The target was a bacterial regulatory protein of the ArsR family, a group of DNA-binding transcription regulators. Its binding site spanned helical surfaces, a pair of strands and the adjoining loops. The binder was a 119-residue nanobody, numbered here sequentially and not by an antibody scheme.

Target sequence: MKLANIIDFQKALGDETRIRILMVIYQHQLCLCHLAHIFKLANSTLSKHLDILRRNGFIHKRKQGRFHYFYFNSAYQQQLNWLFDILADDEIIQSDQKLVKQLIAQELEHLPEIHAKENIL

Starting nanobody: EVQLVESGGGVVQPGGSLRLSCAASGSVSEIASMYWYRQAAGIERELIATIQENGYTEYVDSVKGRFTISRDNSENTMYLQMNSLRAEDTGLYYCAALIWSSDKRRAYWGQGTLVTVSS

All structures and outcomes below reflect a computed view of the interface, and none was measured in a laboratory.

In the starting model, the binder's Tyr35, Tyr37, Leu98, Ala107 and Trp109 gathered around target Leu108. In CDR3, Trp100 lay against target Arg62, Gln64 and Tyr69, while Arg105 paired with target Glu107. Each step mutated the best design so far, called the reference.

## Step 1: Positions 56, 96 and 97

Tyr56Thr in CDR2, with Ala96Leu and Ala97Ile in CDR3, made predicted binding far weaker. Tyr56 had packed against target Gln27 and hydrogen-bonded to it, while both alanines only grazed target Leu108. The variant could not be placed reliably on the target. Bulkier residues may have crowded the base of CDR3, but their effect was inseparable from the loss of the tyrosine. The starting design remained the reference.

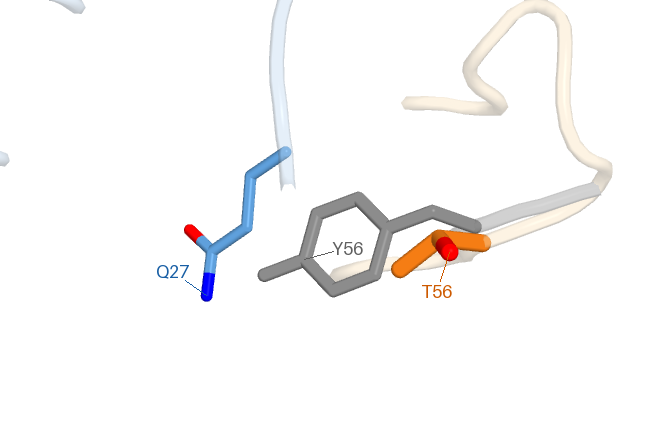
Tyr56Thr is laid onto the reference pose near target Gln27, with the old side chain gray, the new one orange and the target residue blue. In every panel, a dashed line is a polar contact in that particular model; the discussion ignores those that don't recur across predictions.

## Step 2: Positions 56 and 97

Tyr56Ala and Ala97Arg left the nanobody a much weaker binder in the prediction, and neither was kept. Alanine lacks the ring and hydroxyl that tyrosine had offered target Gln27, and arginine introduced a long, charged side chain near the hydrophobic target Leu108. Either could have been responsible, as no dependable complex emerged to distinguish them.

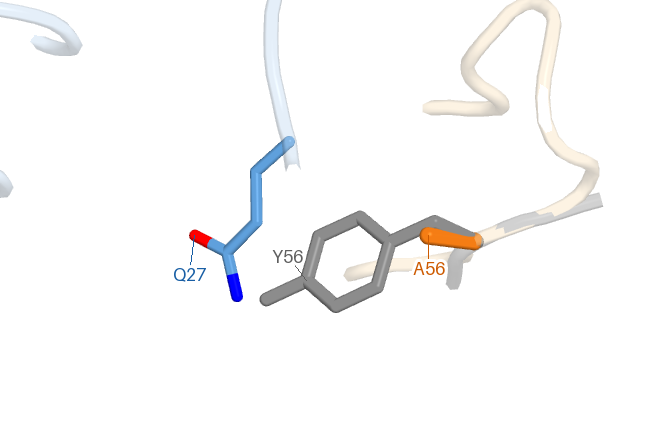
Tyr56Ala is shown beside target Gln27.

## Step 3: Positions 32, 35 and 58

For Ala32Leu and Tyr35Asn in CDR1, with Glu58Gln in CDR2, the computed verdict was roughly neutral for binding. Leu32 rested against target Gln29, which alanine had scarcely reached. Asn35 kept the tyrosine's contact with target Leu108 but not with Ile104, and Gln58 replaced a salt bridge to target Lys101 with simple packing.

Elsewhere, binder Glu30 gained a hydrogen bond to target Gln29, Trp109 met target Glu109, and Tyr56 lost its hydrogen bond to target Gln27. Gains and losses apparently balanced, and the reference was unchanged.

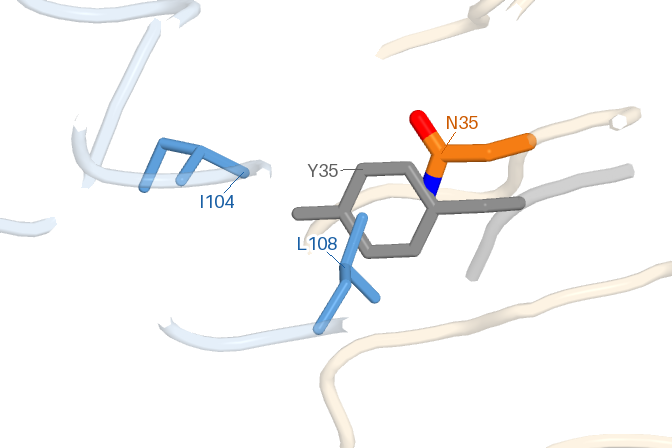
Tyr35Asn is shown with target Ile104 and Leu108.

## Step 4: Positions 30 and 107

Glu30Gln in CDR1 and Ala107Leu in CDR3 made modelled binding much weaker and were discarded. Glu30 had formed a salt bridge with target Arg62, which a neutral amide cannot do. Ala107 had sat against target Leu108 and His110, with its backbone hydrogen-bonded to the histidine. Leucine may have been too large for so close an approach, although the variant gave no trustworthy structure to confirm this.

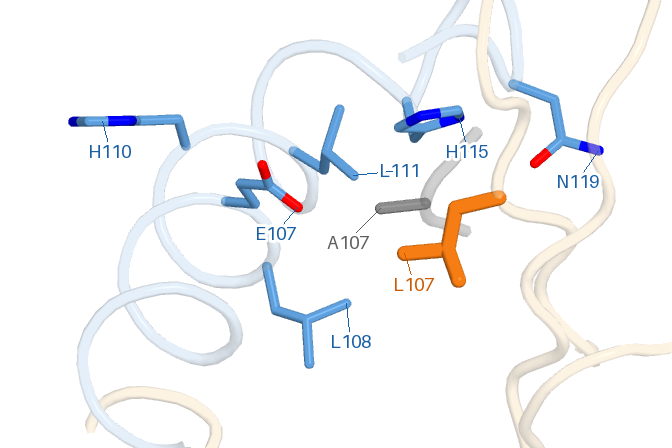
Ala107Leu is shown among target residues including Glu107, Leu108, His110 and Leu111.

## Step 5: Positions 98, 100 and 103

The CDR3 mutations Leu98Met, Trp100Tyr and Asp103Tyr left a far weaker predicted binder, so the reference stood. Leu98 had contacted target Glu107 and Leu108, Trp100 had covered target Arg62, Gln64 and Tyr69, and Asp103 had only brushed target Gln64 and Gly65. The variant's placement was uncertain, perhaps because packing on both helix and strands had been disturbed.

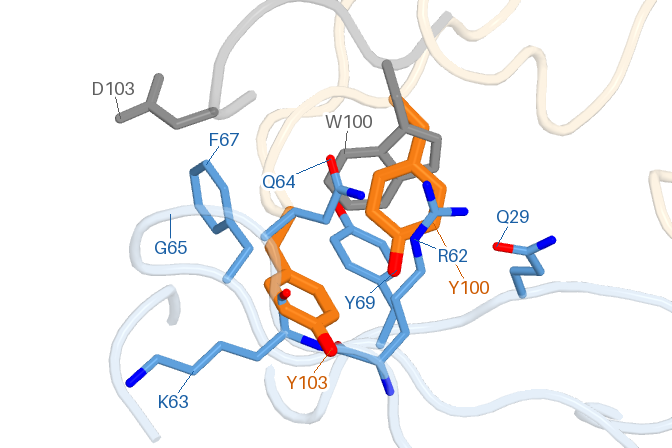
Trp100Tyr and Asp103Tyr are laid onto the reference pose near target Arg62, Gln64, Gly65, Phe67 and Tyr69.

## Step 6: Positions 98 and 100

Leu98His with Trp100Tyr was predicted to be strongly destabilizing for binding and was not retained. A polar ring replaced the leucine beside target Glu107 and Leu108, and a smaller aromatic replaced the tryptophan on the target's strands. No reliable binding mode was found, and this pair alone could not show which mutation mattered more.

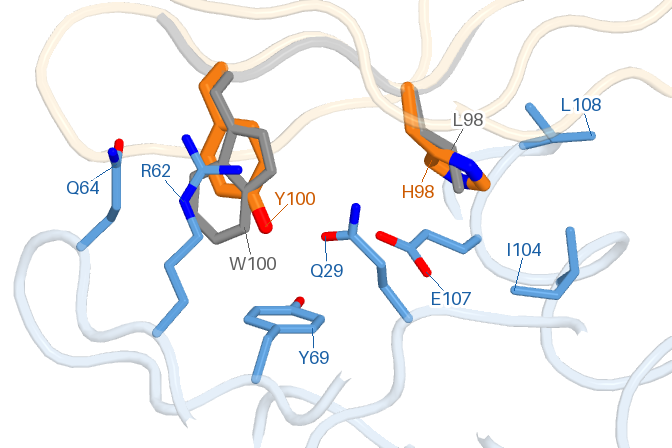
Leu98His and Trp100Tyr are shown with target Arg62, Gln64, Tyr69, Glu107 and Leu108.

## Step 7: Positions 32, 35 and 58

Ala32Thr, Tyr35Trp and Glu58Gln made computed binding far weaker, and the reference was kept. The original residues had lain by target Gln29, Ile104 and Leu108, and Lys101, respectively; the new contacts could not be established. Because Glu58Gln had been tolerated in step 3, suspicion fell on CDR1, where tryptophan may have overfilled a space that accepted tyrosine or asparagine. An effect of Thr32 was not excluded.

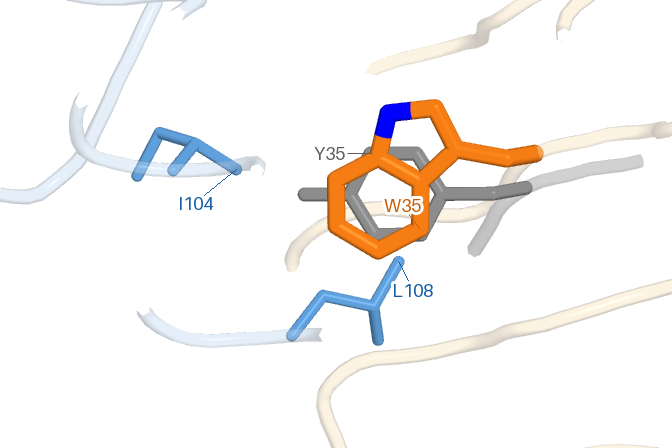
Tyr35Trp is shown with target Ile104 and Leu108.

## Step 8: Positions 98 and 100

Leu98Ile and Trp100Tyr left the nanobody a weaker binder in the model and were set aside. Ile98 retained contact with target Glu107 but lost Leu108. Tyr100 stayed on target Gln64 and Tyr69 while exchanging Arg62 for Phe67.

The pose shifted, bringing binder Glu30 to target Gln64 and Tyr69 and pairing Glu53 with target Arg62. Binder Arg105, however, lost its hydrogen bond to the target's Gln29 backbone and its packing on Tyr69. Even these conservative mutations thus seemed to alter how CDR3 was seated.

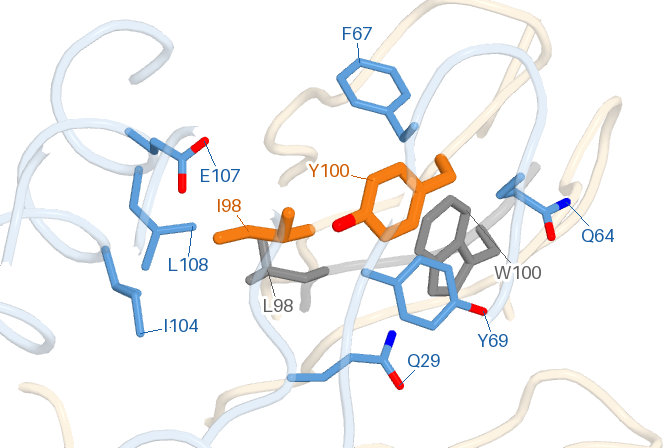
Leu98Ile and Trp100Tyr are shown with target Gln64, Phe67, Tyr69, Glu107 and Leu108.

## Step 9: Position 98

For Leu98His alone, the computed verdict was strongly destabilizing for binding, and leucine was retained. Where leucine had packed against target Glu107 and Leu108, histidine yielded no well-defined complex. A flat, polar ring probably suits the surroundings of target Leu108 poorly. This mutation was sufficient to account for step 6, leaving the separate cost of Trp100Tyr unknown.

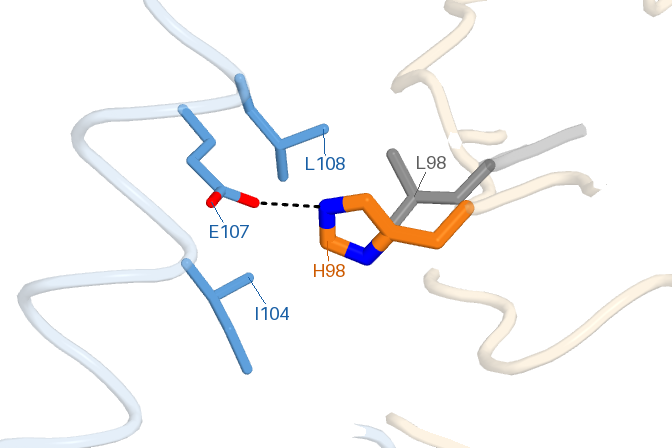
Leu98His is shown with target Ile104, Glu107 and Leu108.

## Step 10: Positions 56 and 107

Tyr56Ile and Ala107Gly made predicted binding stronger, and the variant became the reference. Ile56 left target Gln27 for the rings of Tyr26 and Phe72, plausible partners for a branched hydrophobic side chain. Gly107 gave up the alanine's packing but preserved the backbone hydrogen bond to target His110.

In CDR2, Glu53 gained a salt bridge to target Arg62, and Asn54 hydrogen-bonded to the target's Phe72 backbone and touched its Ser74. Binder Glu58 lost its salt bridge to target Lys101. The resettled loop may explain the gain, but neither mutation was tested alone.

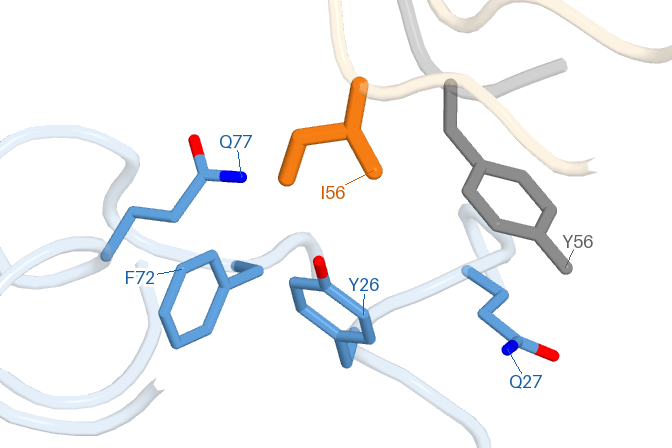
Tyr56Ile is shown with target Tyr26, Gln27, Phe72 and Gln77.

## Step 11: Positions 30, 35 and 100

Glu30Tyr, Tyr35Ile and Trp100Ser left a much weaker predicted binder and were not carried forward. They removed the charge paired with target Arg62, the ring against target Ile104 and Leu108, and the indole lying across the target's strands. Serine could hardly cover the same surface as tryptophan, but with several mutations and no credible pose, the cause remained unresolved.

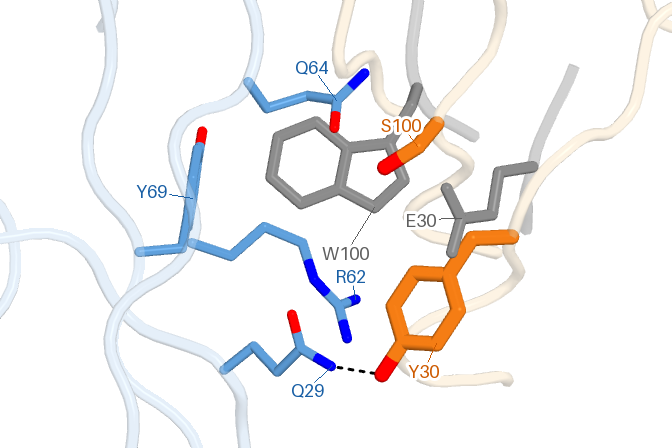
Trp100Ser and Glu30Tyr are shown with target Gln29, Arg62, Gln64 and Tyr69.

## Step 12: Position 58

Glu58Thr was predicted to be strongly stabilizing for binding and entered the reference. After step 10, the glutamate had been packing against target Gln27 and hydrogen-bonding to it. Threonine kept only the packing, while binder Trp100 gained contact with target Gln29. A compact, neutral residue may have fitted better than a carboxylate that no longer had a charged partner, although the contacts did not explain so large a gain.

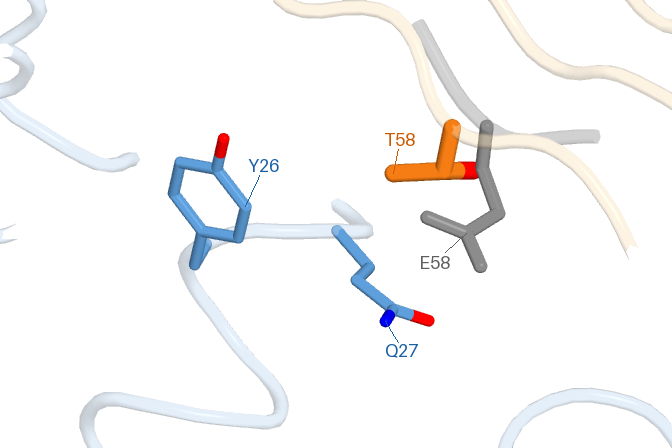
Glu58Thr is shown with target Tyr26 and Gln27.

## Step 13: Positions 54, 98 and 105

Asn54Leu in CDR2, with Leu98Trp and Arg105His in CDR3, made modelled binding far weaker, and all were dropped. Leucine could not reproduce the asparagine's hydrogen bond to the target's Phe72 backbone, and tryptophan added bulk beside target Glu107 and Leu108. Histidine probably lacked the reach and charge with which arginine had linked target Gln29, Tyr69 and Glu107. These explanations remained tentative, since the variant found no convincing position.

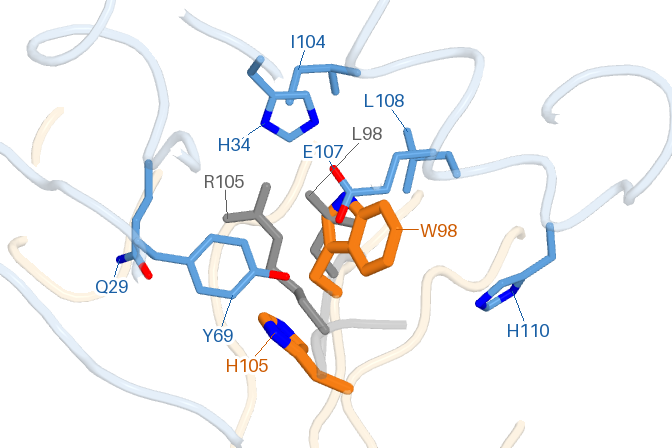
Arg105His and Leu98Trp are laid onto the reference pose near target Gln29, Tyr69, Glu107 and Leu108.

## Step 14: Positions 30, 99 and 104

Glu30Arg in CDR1, with Ile99Val and Lys104Gly in CDR3, left the nanobody a stronger predicted binder, and all were carried forward. Gly104 traded the lysine's packing on target Phe67 for a backbone-to-backbone hydrogen bond with target Gln64. The neighbouring Asp103 now engaged target Arg66 through packing, a salt bridge and a hydrogen bond to its backbone, perhaps because glycine let the loop turn more freely.

Neither residue at position 99 held a steady target contact. Arg30 replaced a salt bridge to target Arg62 with a close approach of like charges, so the gain may have come despite that mutation.

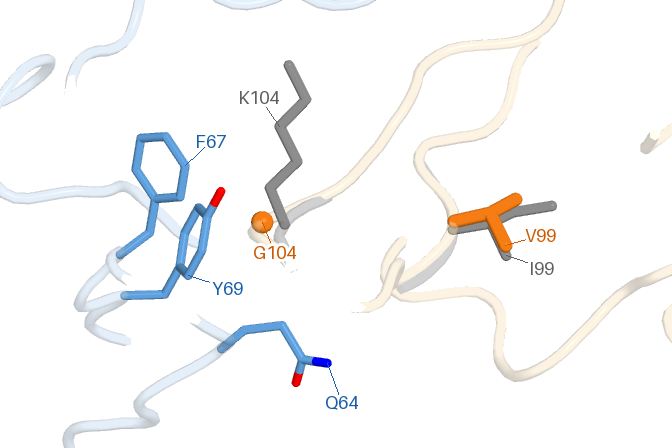
Lys104Gly and Ile99Val are shown with target Gln64, Phe67 and Tyr69.

## Step 15: Positions 98 and 105

For Leu98Phe with Arg105Leu, the computed verdict was destabilizing for binding, and the reference held. Phe98 still contacted target Glu107 and Leu108. Leu105 lay against target Gln29 and Tyr69, bonding to the latter through its own backbone, but lost the salt bridge to target Glu107 and the hydrogen bond to Gln29.

Binder Ser33 and Tyr35 gained contacts with target Gln29 and His28, respectively. Against this, Tyr35 left target Leu108, Trp100 left target Gln29, and Asp103 lost its hydrogen bond to target Arg66. The missing arginine was a plausible cause, though it was not isolated.

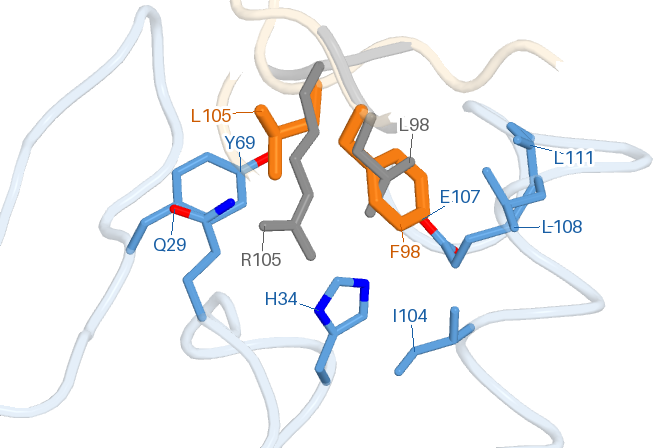
Arg105Leu and Leu98Phe are shown with target Gln29, Tyr69, Glu107 and Leu108.

## Step 16: Positions 52, 102 and 105

Gln52Met in CDR2, with Ser102Pro and Arg105Val in CDR3, made predicted binding weaker, and none was adopted. Met52 remained against target His28 without the glutamine's hydrogen bonds to the backbone of target Tyr26 and Gln27. Pro102, like serine, only skimmed target Gln64 and Gly65, and the short Val105 hardly reached target Tyr69 and Glu107.

Binder Glu53 also lost its salt bridge to target Arg62, and Asp103 lost packing and hydrogen bonding with target Arg66. New hydrogen bonds from Ser33 and Tyr35 to target Gln29 and His28 evidently did not compensate.

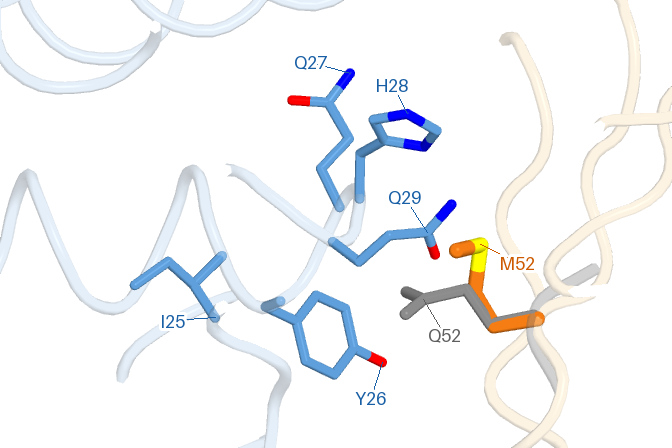
Gln52Met is shown with target Ile25, Tyr26, Gln27, His28 and Gln29.

## The resulting design

The best design was that of step 14, which was predicted to bind far more strongly than the start. It carried Glu30Arg, Tyr56Ile, Glu58Thr, Ile99Val, Lys104Gly and Ala107Gly.

Final nanobody: EVQLVESGGGVVQPGGSLRLSCAASGSVSRIASMYWYRQAAGIERELIATIQENGITTYVDSVKGRFTISRDNSENTMYLQMNSLRAEDTGLYYCAALVWSSDGRRGYWGQGTLVTVSS

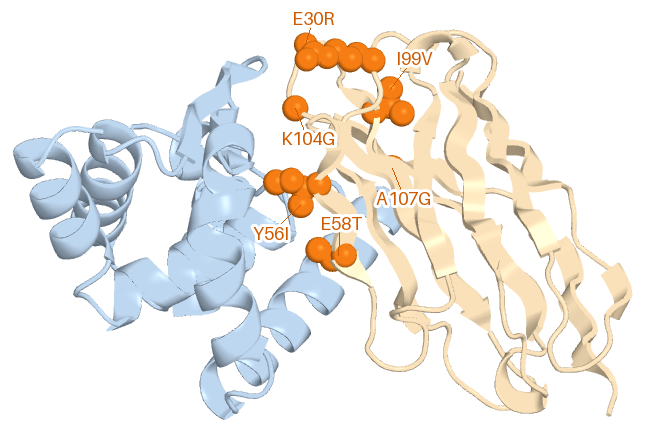
The final complex is shown with the target pale blue, the binder pale orange and the side chains that differ from the start as orange spheres.

The predictions favored a binder that surrounded target Leu108 with aromatic and aliphatic residues, chiefly Tyr35, Tyr37, Leu98 and Trp109. They also favored a broad aromatic, Trp100, on the target's strands and a long cation, Arg105, reaching target Glu107. In CDR2, the preferred arrangement combined hydrophobic Ile56 against target Tyr26 and Phe72, small neutral Thr58 beside target Gln27, amides at 52 and 54 bonding to the target's backbone, and Glu53 opposite target Arg62. Glycines at 104 and 107 accompanied close backbone contacts, with acidic Asp103 facing target Arg66. Arg30, beside a like charge, was never shown to help by itself.

The clearest mutation to avoid was Leu98His. On the less direct evidence of combined mutations, the predictions also disfavored other replacements of Leu98, added bulk at binder positions 35, 96, 97 and 107, a smaller residue at 100, and loss of the polar side chains at 52, 54 and 105.